Interviewer: The target is a bacterial DksA/TraR C4-type zinc finger domain-containing protein: MTAQELDLLKEKLLALRQDVFQRLRRLDDDWQELAEKDTEFEEEAQKAGLSELNALLDEREKEEIEAIDRALDKMDAVQYGKCEGCGEPIPLPRLLALPAARFCLACGAKAEEKSRIPPALP

The starting design is a 67-residue minibinder: RRRQIRELLRRALERIHRARQFALEAKLRAADEGDLELIEEIDRQLQERIDEIFREYRRKVRAVKSQ

Here is the predicted structure of the unmutated complex.
């Protein structure tokens, strides 16, 4: 992996991380706007705002942040792009599709066998 | 009123999650074929879809507040 490719993937990881917080910020702005225009909602929105944001940070968002931070740590340790199952390089197209990928295709399939298979999408 | 807005929020977040999962599966298929241009196009389309979901959410919230 070239230094330029690594820089691109680092920028993608940082952008993905920021995107999670931007989604939460857009939702918080909507709640604040609601509170400013309705006194009854103002009191309920303030109390529910923090609670609602915590409830909306579901397991998936938390897992995404943890995966991104793990990948960034691997870049600092010069370990990024190595499959955690076999040590072989993860192909660049796979890293471009999933910058926080931990496994190559084969090891990723084994990891899925040991964990719950996700339900079918739409 | 407040219950309606919370439900709109939950639905918007679920729609975003489903769109991200669908896009991820499509990107991984494109990656298996080495189609880097398709990966970038899928990411662009995903961002447009997420923005649309937020706009629809905001519109519905404003309609509820106007009642």
């Amino acid at each position: 992996m070239t230094a330029q490719e690594l820089d691109l993937l680092k920028e993608k990881l940082l952008a993905l991380r920021q995107d999670v917080f931007q989604r939460l910020r857009r939702l918080d702005d909507d709640w604040q706007e609601l509170a400013e225009k309705d006194t009854e909602f103002e009191e309920e929105a303030q109390k529910a705002g923090l609670s609602e944001l915590n409830a909306l940070l579901d397991e998936r968002e938390k897992e995404e942040i943890e995966a991104i931070d793990r990948a960034l740590d691997k870049m600092d340790a010069v370990q990024y792009g190595k499959c955690e199952g076999c040590g072989e390089p993860i192909p660049l197209p796979r890293l471009l599709a999933l910058p926080a990928a931990r496994f190559c295709l084969a090891c990723g399939a084994k990891a899925e066998e040991k964990s719950r298979i996700p339900p079918a999408l739409p | 009123r407040r219950r309606q807005i919370r439900e709109l929020l939950r639905r918007a977040l679920e729609r975003i999650h489903r769109a991200r999962q669908f896009a991820l599966e499509a990107k991984l298929r494109a990656a298996d074929e080495g189609d880097l241009e398709l990966i970038e196009e899928i990411d662009r389309q995903l961002q447009e879809r997420i923005d649309e979901i937020f706009r629809e959410y905001r519109r519905k919230v404003r309609a509820v507040k106007s009642q």

Where do they meet?

Designer: The binder's two helices span a mostly helical site. The target offers hydrophobic surface around Leu27 and Leu56, another patch from Pro93 to Leu98, and charged residues such as Arg23, Arg26, Asp30 and Arg60. All structures and outcomes here are model predictions, untested by experiment. Each mutant is compared with the template, the best design so far.

Interviewer: What happens with L9S and A31V?

Designer: The mutant ranks worse. In the template, binder Leu9 packs against target Leu27, Trp31 and Leu56, and binder Ala31 against target Pro93. Small, polar serine probably covers that hydrophobic surface poorly, but the mutant cannot be placed reliably.

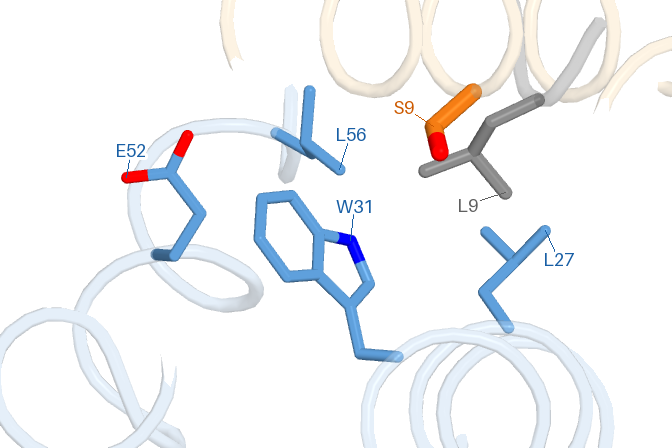
L9S beside target Leu27, Trp31 and Leu56, with the old side chain gray, the new one orange and target residues blue. Only one of the repeated predictions is pictured each time, with dashes for its possible hydrogen bonds; a bond that most other predictions lack is treated as absent in the text.

Interviewer: And R20E with A31F?

Designer: This pair underperforms in silico, with no dependable pose. Binder Arg20 lies near target Arg23 and forms a salt bridge with Glu64, which glutamate could repel. Phenylalanine might also crowd target Pro93.

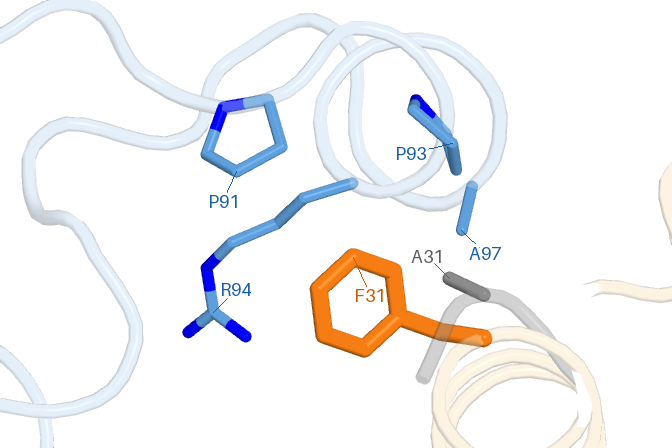
A31F laid onto the template's pose, near target Pro93, Arg94 and Ala97.

Interviewer: How about R6K and E14A?

Designer: They are predicted to destabilize the complex. Binder Arg6 forms a salt bridge with target Glu52, while binder Glu14 has no steady partner. Lysine keeps the charge, and with the mutant's placement uncertain, the cause is unclear.

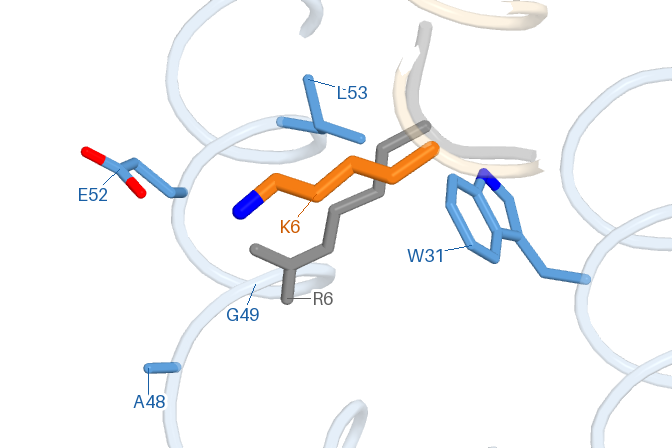
R6K near target Trp31, Glu52 and Leu53.

Interviewer: What do E14D and R20Q do?

Designer: The modelled interface improves, and this becomes the template. Binder Asp14 gains a salt bridge with target Arg60. Neutral Gln20 gives up the bridge to target Glu64 but removes a positive charge beside target Arg23. Either change could help.

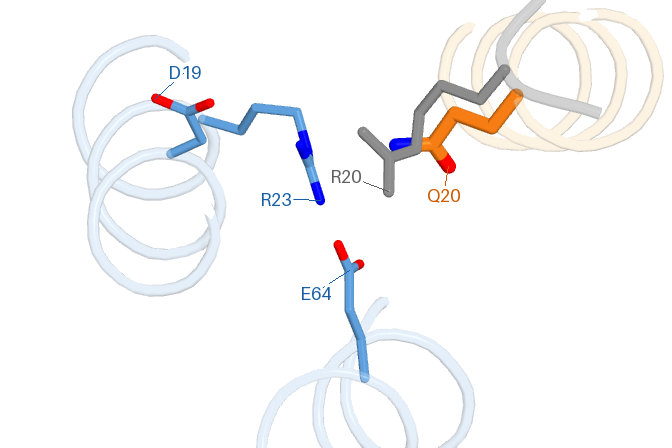
R20Q near target Asp19, Arg23 and Glu64.

Interviewer: R2D with L36Q?

Designer: It ranks far worse and has no reliable pose. Binder Arg2 rests against target Glu44, which aspartate may repel. Binder Leu36, on the second helix, packs against target Pro93 and Leu96, an unlikely home for polar glutamine.

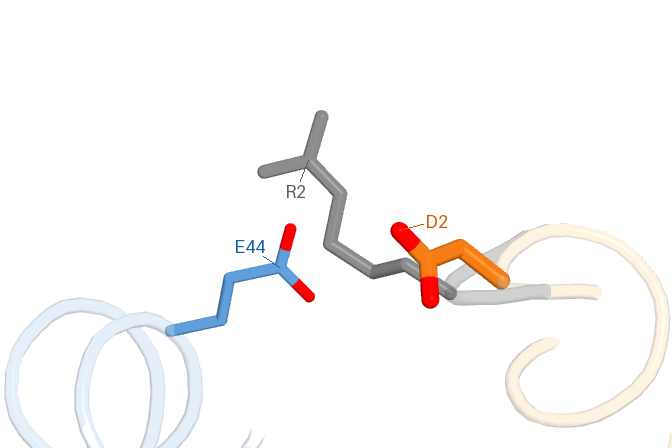
R2D laid onto the template's pose, near target Glu44.

Interviewer: And L13R with L36V?

Designer: This mutant is far superior by the score and takes over as template. Binder Leu13 packs against target Leu56 and Leu57. Arginine instead reaches target Asp58 and Glu61 with salt bridges, hydrogen-bonds to the Leu56 backbone and packs against Leu27. Binder Val36 keeps only target Leu96. The pose shifts, and binder Arg6 loses its bridge. The new polar network plausibly drives the gain, though valine may contribute.

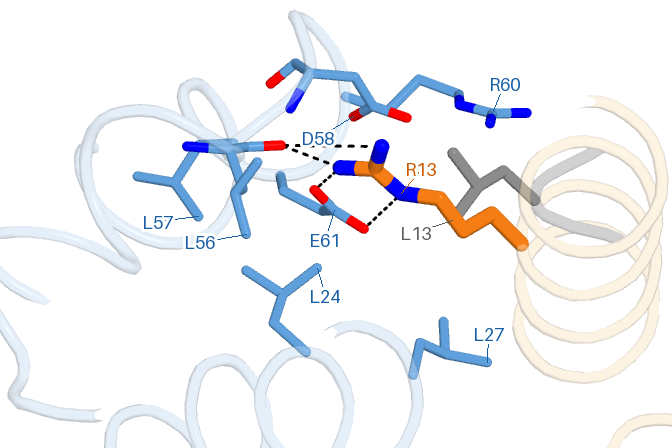
L13R among target Leu27, Leu56, Asp58 and Glu61.

Interviewer: What about R13F and K65F?

Designer: The modelled interface deteriorates sharply. In a shifted pose, binder Phe13 touches target Leu27 and Leu57, and binder Phe65 touches target Leu34, Asp38 and Phe41. That packing apparently cannot replace Arg13's polar network and Lys65's salt bridge to target Glu33.

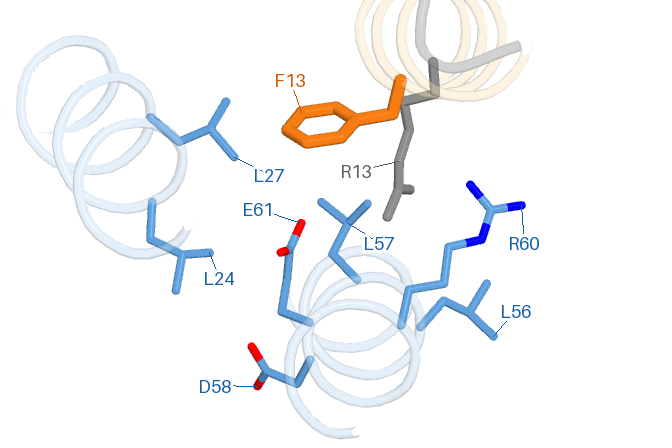
R13F near target Leu27, Leu57, Asp58 and Glu61.

Interviewer: D14Q plus I39V?

Designer: The template stays, as this mutant ranks worse. Binder Val39 still packs against target Ala97, but neutral Gln14 loses the bridge to target Arg60. That may be the cost, despite new contacts elsewhere, including one between binder Asp32 and target Arg94.

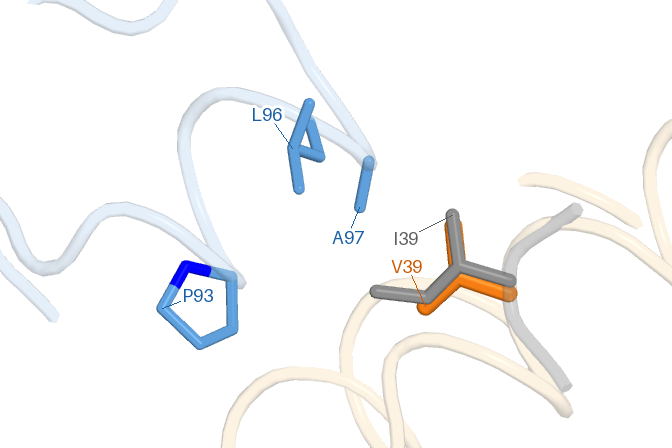
I39V near target Pro93, Leu96 and Ala97.

Interviewer: How do R1Q and L28K fare?

Designer: They are predicted to destabilize the complex greatly. Binder Arg1 only grazes the target, whereas binder Leu28 packs against target Arg94. Lysine there could bring like charges together, though no trustworthy pose confirms it.

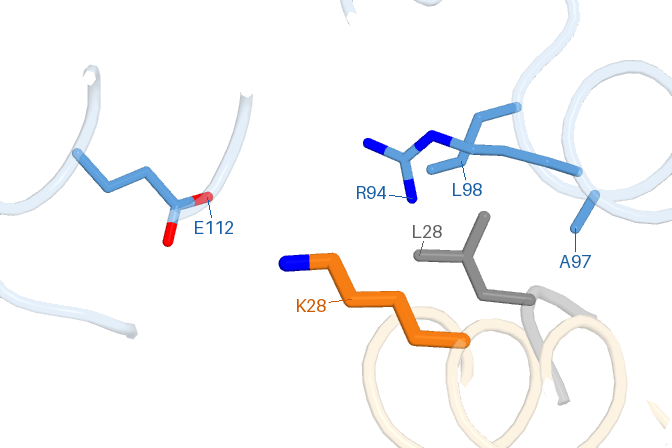
L28K near target Arg94, Ala97 and Leu98.

Interviewer: And R13E with F54L?

Designer: The mutant is far inferior by the score. Binder Glu13 puts a negative charge beside target Asp58 and Glu61, so attraction presumably turns into repulsion. The pose shifts, and binder Leu54 touches only target Leu27, where phenylalanine also reaches Arg23 and Arg26.

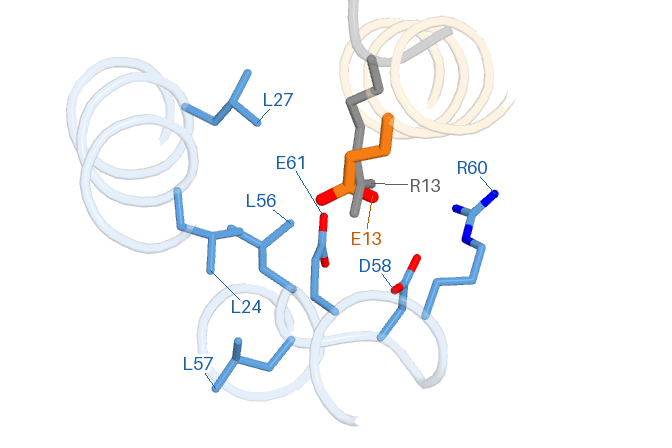
R13E near target Asp58, Arg60 and Glu61.

Interviewer: L24Y and V64A?

Designer: Together they rank far worse. Binder Tyr24 meets target Leu98 just as leucine does, and binder position 64 has no steady contact either way. But the pose moves, separating binder Leu28 from target Arg94 and breaking binder Arg13's bridge to target Asp58. Tyrosine's bulk may be responsible.

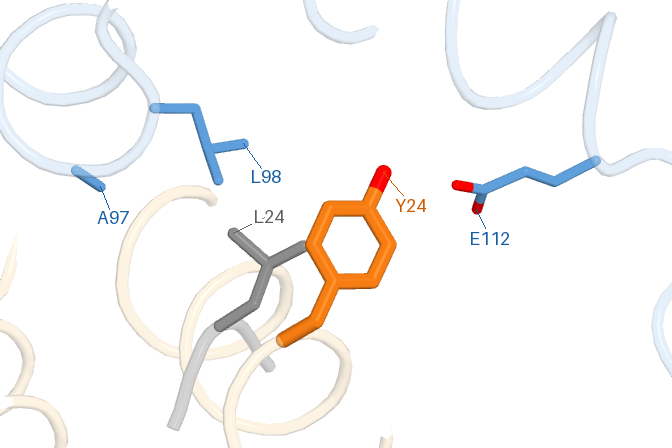
L24Y near target Ala97, Leu98 and Glu112.

Interviewer: What comes of R6D with D32S?

Designer: It underperforms badly in silico. Binder position 6 only brushes target Trp31 with either residue, while binder Ser32 loses aspartate's contact with target Leu105, perhaps by being shorter. The pose shifts, and binder Arg13 and Leu28 both lose packing.

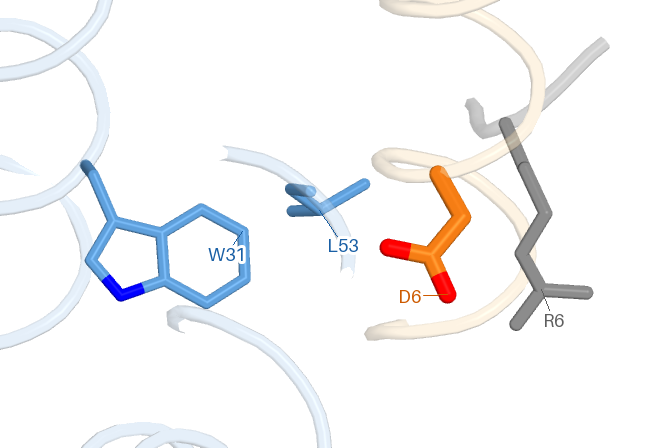
R6D near target Trp31 and Leu53.

Interviewer: And L9A with K27Q?

Designer: The modelled interface deteriorates greatly, leaving no credible pose. Binder Leu9 covers target Leu27, and binder Lys27 packs against target Ala97 and hydrogen-bonds to its backbone. Shortening both side chains may loosen both ends of the site.

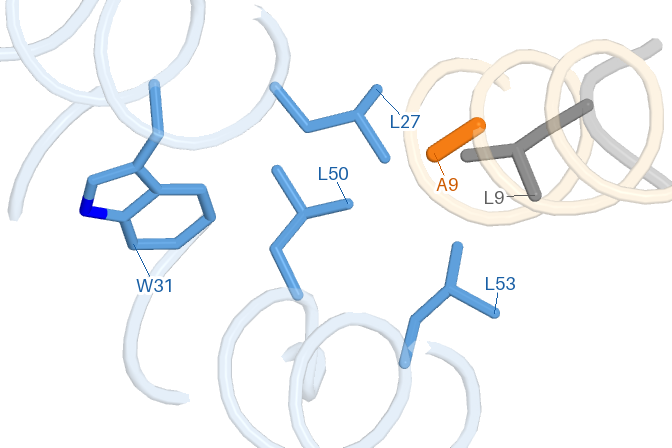
L9A near target Leu27, Trp31 and Leu53.

Interviewer: R1H together with A31V?

Designer: That ranks far worse. Binder His1 makes no steady contact, and binder Val31 meets target Arg94 instead of Pro93. In the shifted pose, binder Lys27 and Leu28 lose their packing, which suggests little room for a branched side chain at 31.

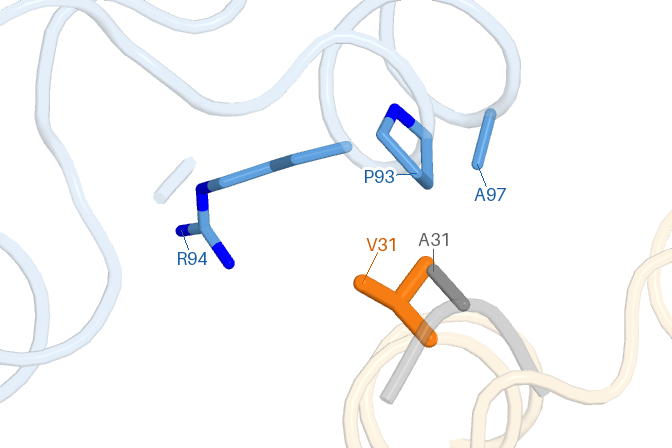
A31V near target Pro93, Arg94 and Ala97.

Interviewer: How about R6E and I50L?

Designer: Strong destabilization of the complex is predicted, and the binder's placement is uncertain. Binder Arg6 and Ile50 only skim target Trp31 and Arg23, respectively, so the contacts don't explain this.

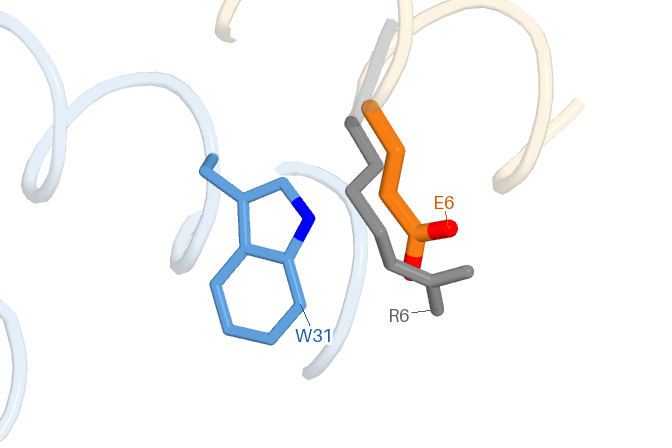
R6E laid onto the template's pose, near target Trp31.

Interviewer: And D32E with F54L?

Designer: This mutant outperforms the template in silico and replaces it. Binder Glu32 keeps the contact with target Leu105, and binder Leu54 packs against target Arg26 and Leu27 while letting go of Arg23. The contacts offer no clear reason for the gain. Since F54L is tolerated here, R13E is the likelier cause of that earlier drop.

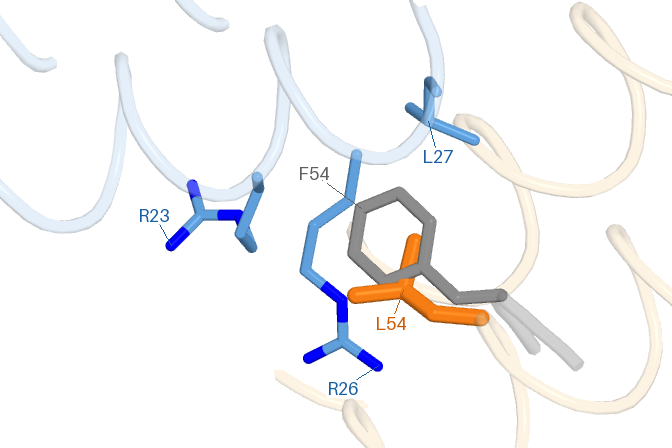
F54L near target Arg23, Arg26 and Leu27.

Interviewer: What about R13L and H17P?

Designer: It is far inferior by the score, with no reliable pose. Leucine cannot make binder Arg13's salt bridges. Proline replaces binder His17, which packs against target Arg60, and may also kink the first helix.

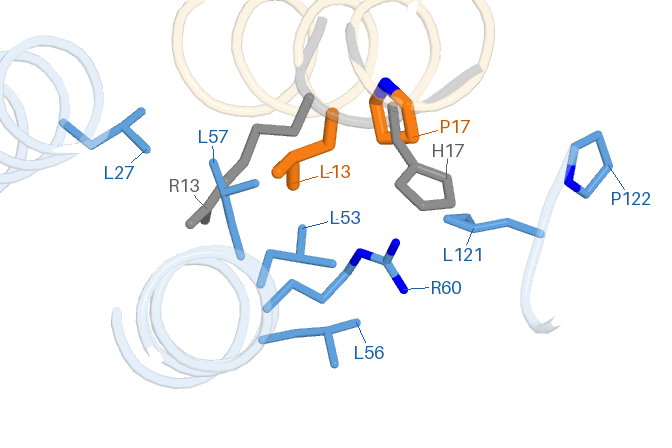
R13L and H17P near target Leu56, Leu57 and Arg60.

Interviewer: Which design comes out on top?

Designer: The one carrying L13R, E14D, R20Q, D32E, L36V and F54L. It ranks far better than the start, and its interface is confidently predicted: RRRQIRELLRRARDRIHRAQQFALEAKLRAAEEGDVELIEEIDRQLQERIDEILREYRRKVRAVKSQ

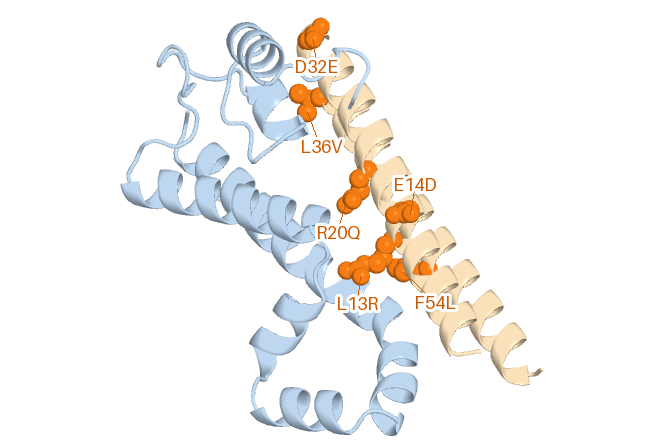
The final complex, with the target pale blue, the binder pale orange and side chains that differ from the start as orange spheres.

Interviewer: So what does this target want from a binder?

Designer: The predictions favor a charged center with snug packing on either side. At the center, binder Arg13 pairs with target Asp58 and Glu61, and binder Asp14 with target Arg60. On one side, binder Leu9, Leu54 and Tyr57 cover target Leu27, while binder Asp51, Arg58 and Lys65 form salt bridges with target Arg26, Asp29, and Asp30 and Glu33, respectively. On the other, target Pro93 to Leu98 suits leucines at binder positions 24 and 28, lysine at 27, alanine at 31 and aliphatic residues at 36 and 39, with binder Glu32 reaching target Leu105.

The predictions argue against losing the charges at binder positions 13 and 14, shrinking 9, enlarging 24 or 31, and placing lysine at 28 or proline at 17. Replacing Arg6 also accompanies only losses, for unclear reasons. Because the mutations come in pairs, each single-position preference remains an inference.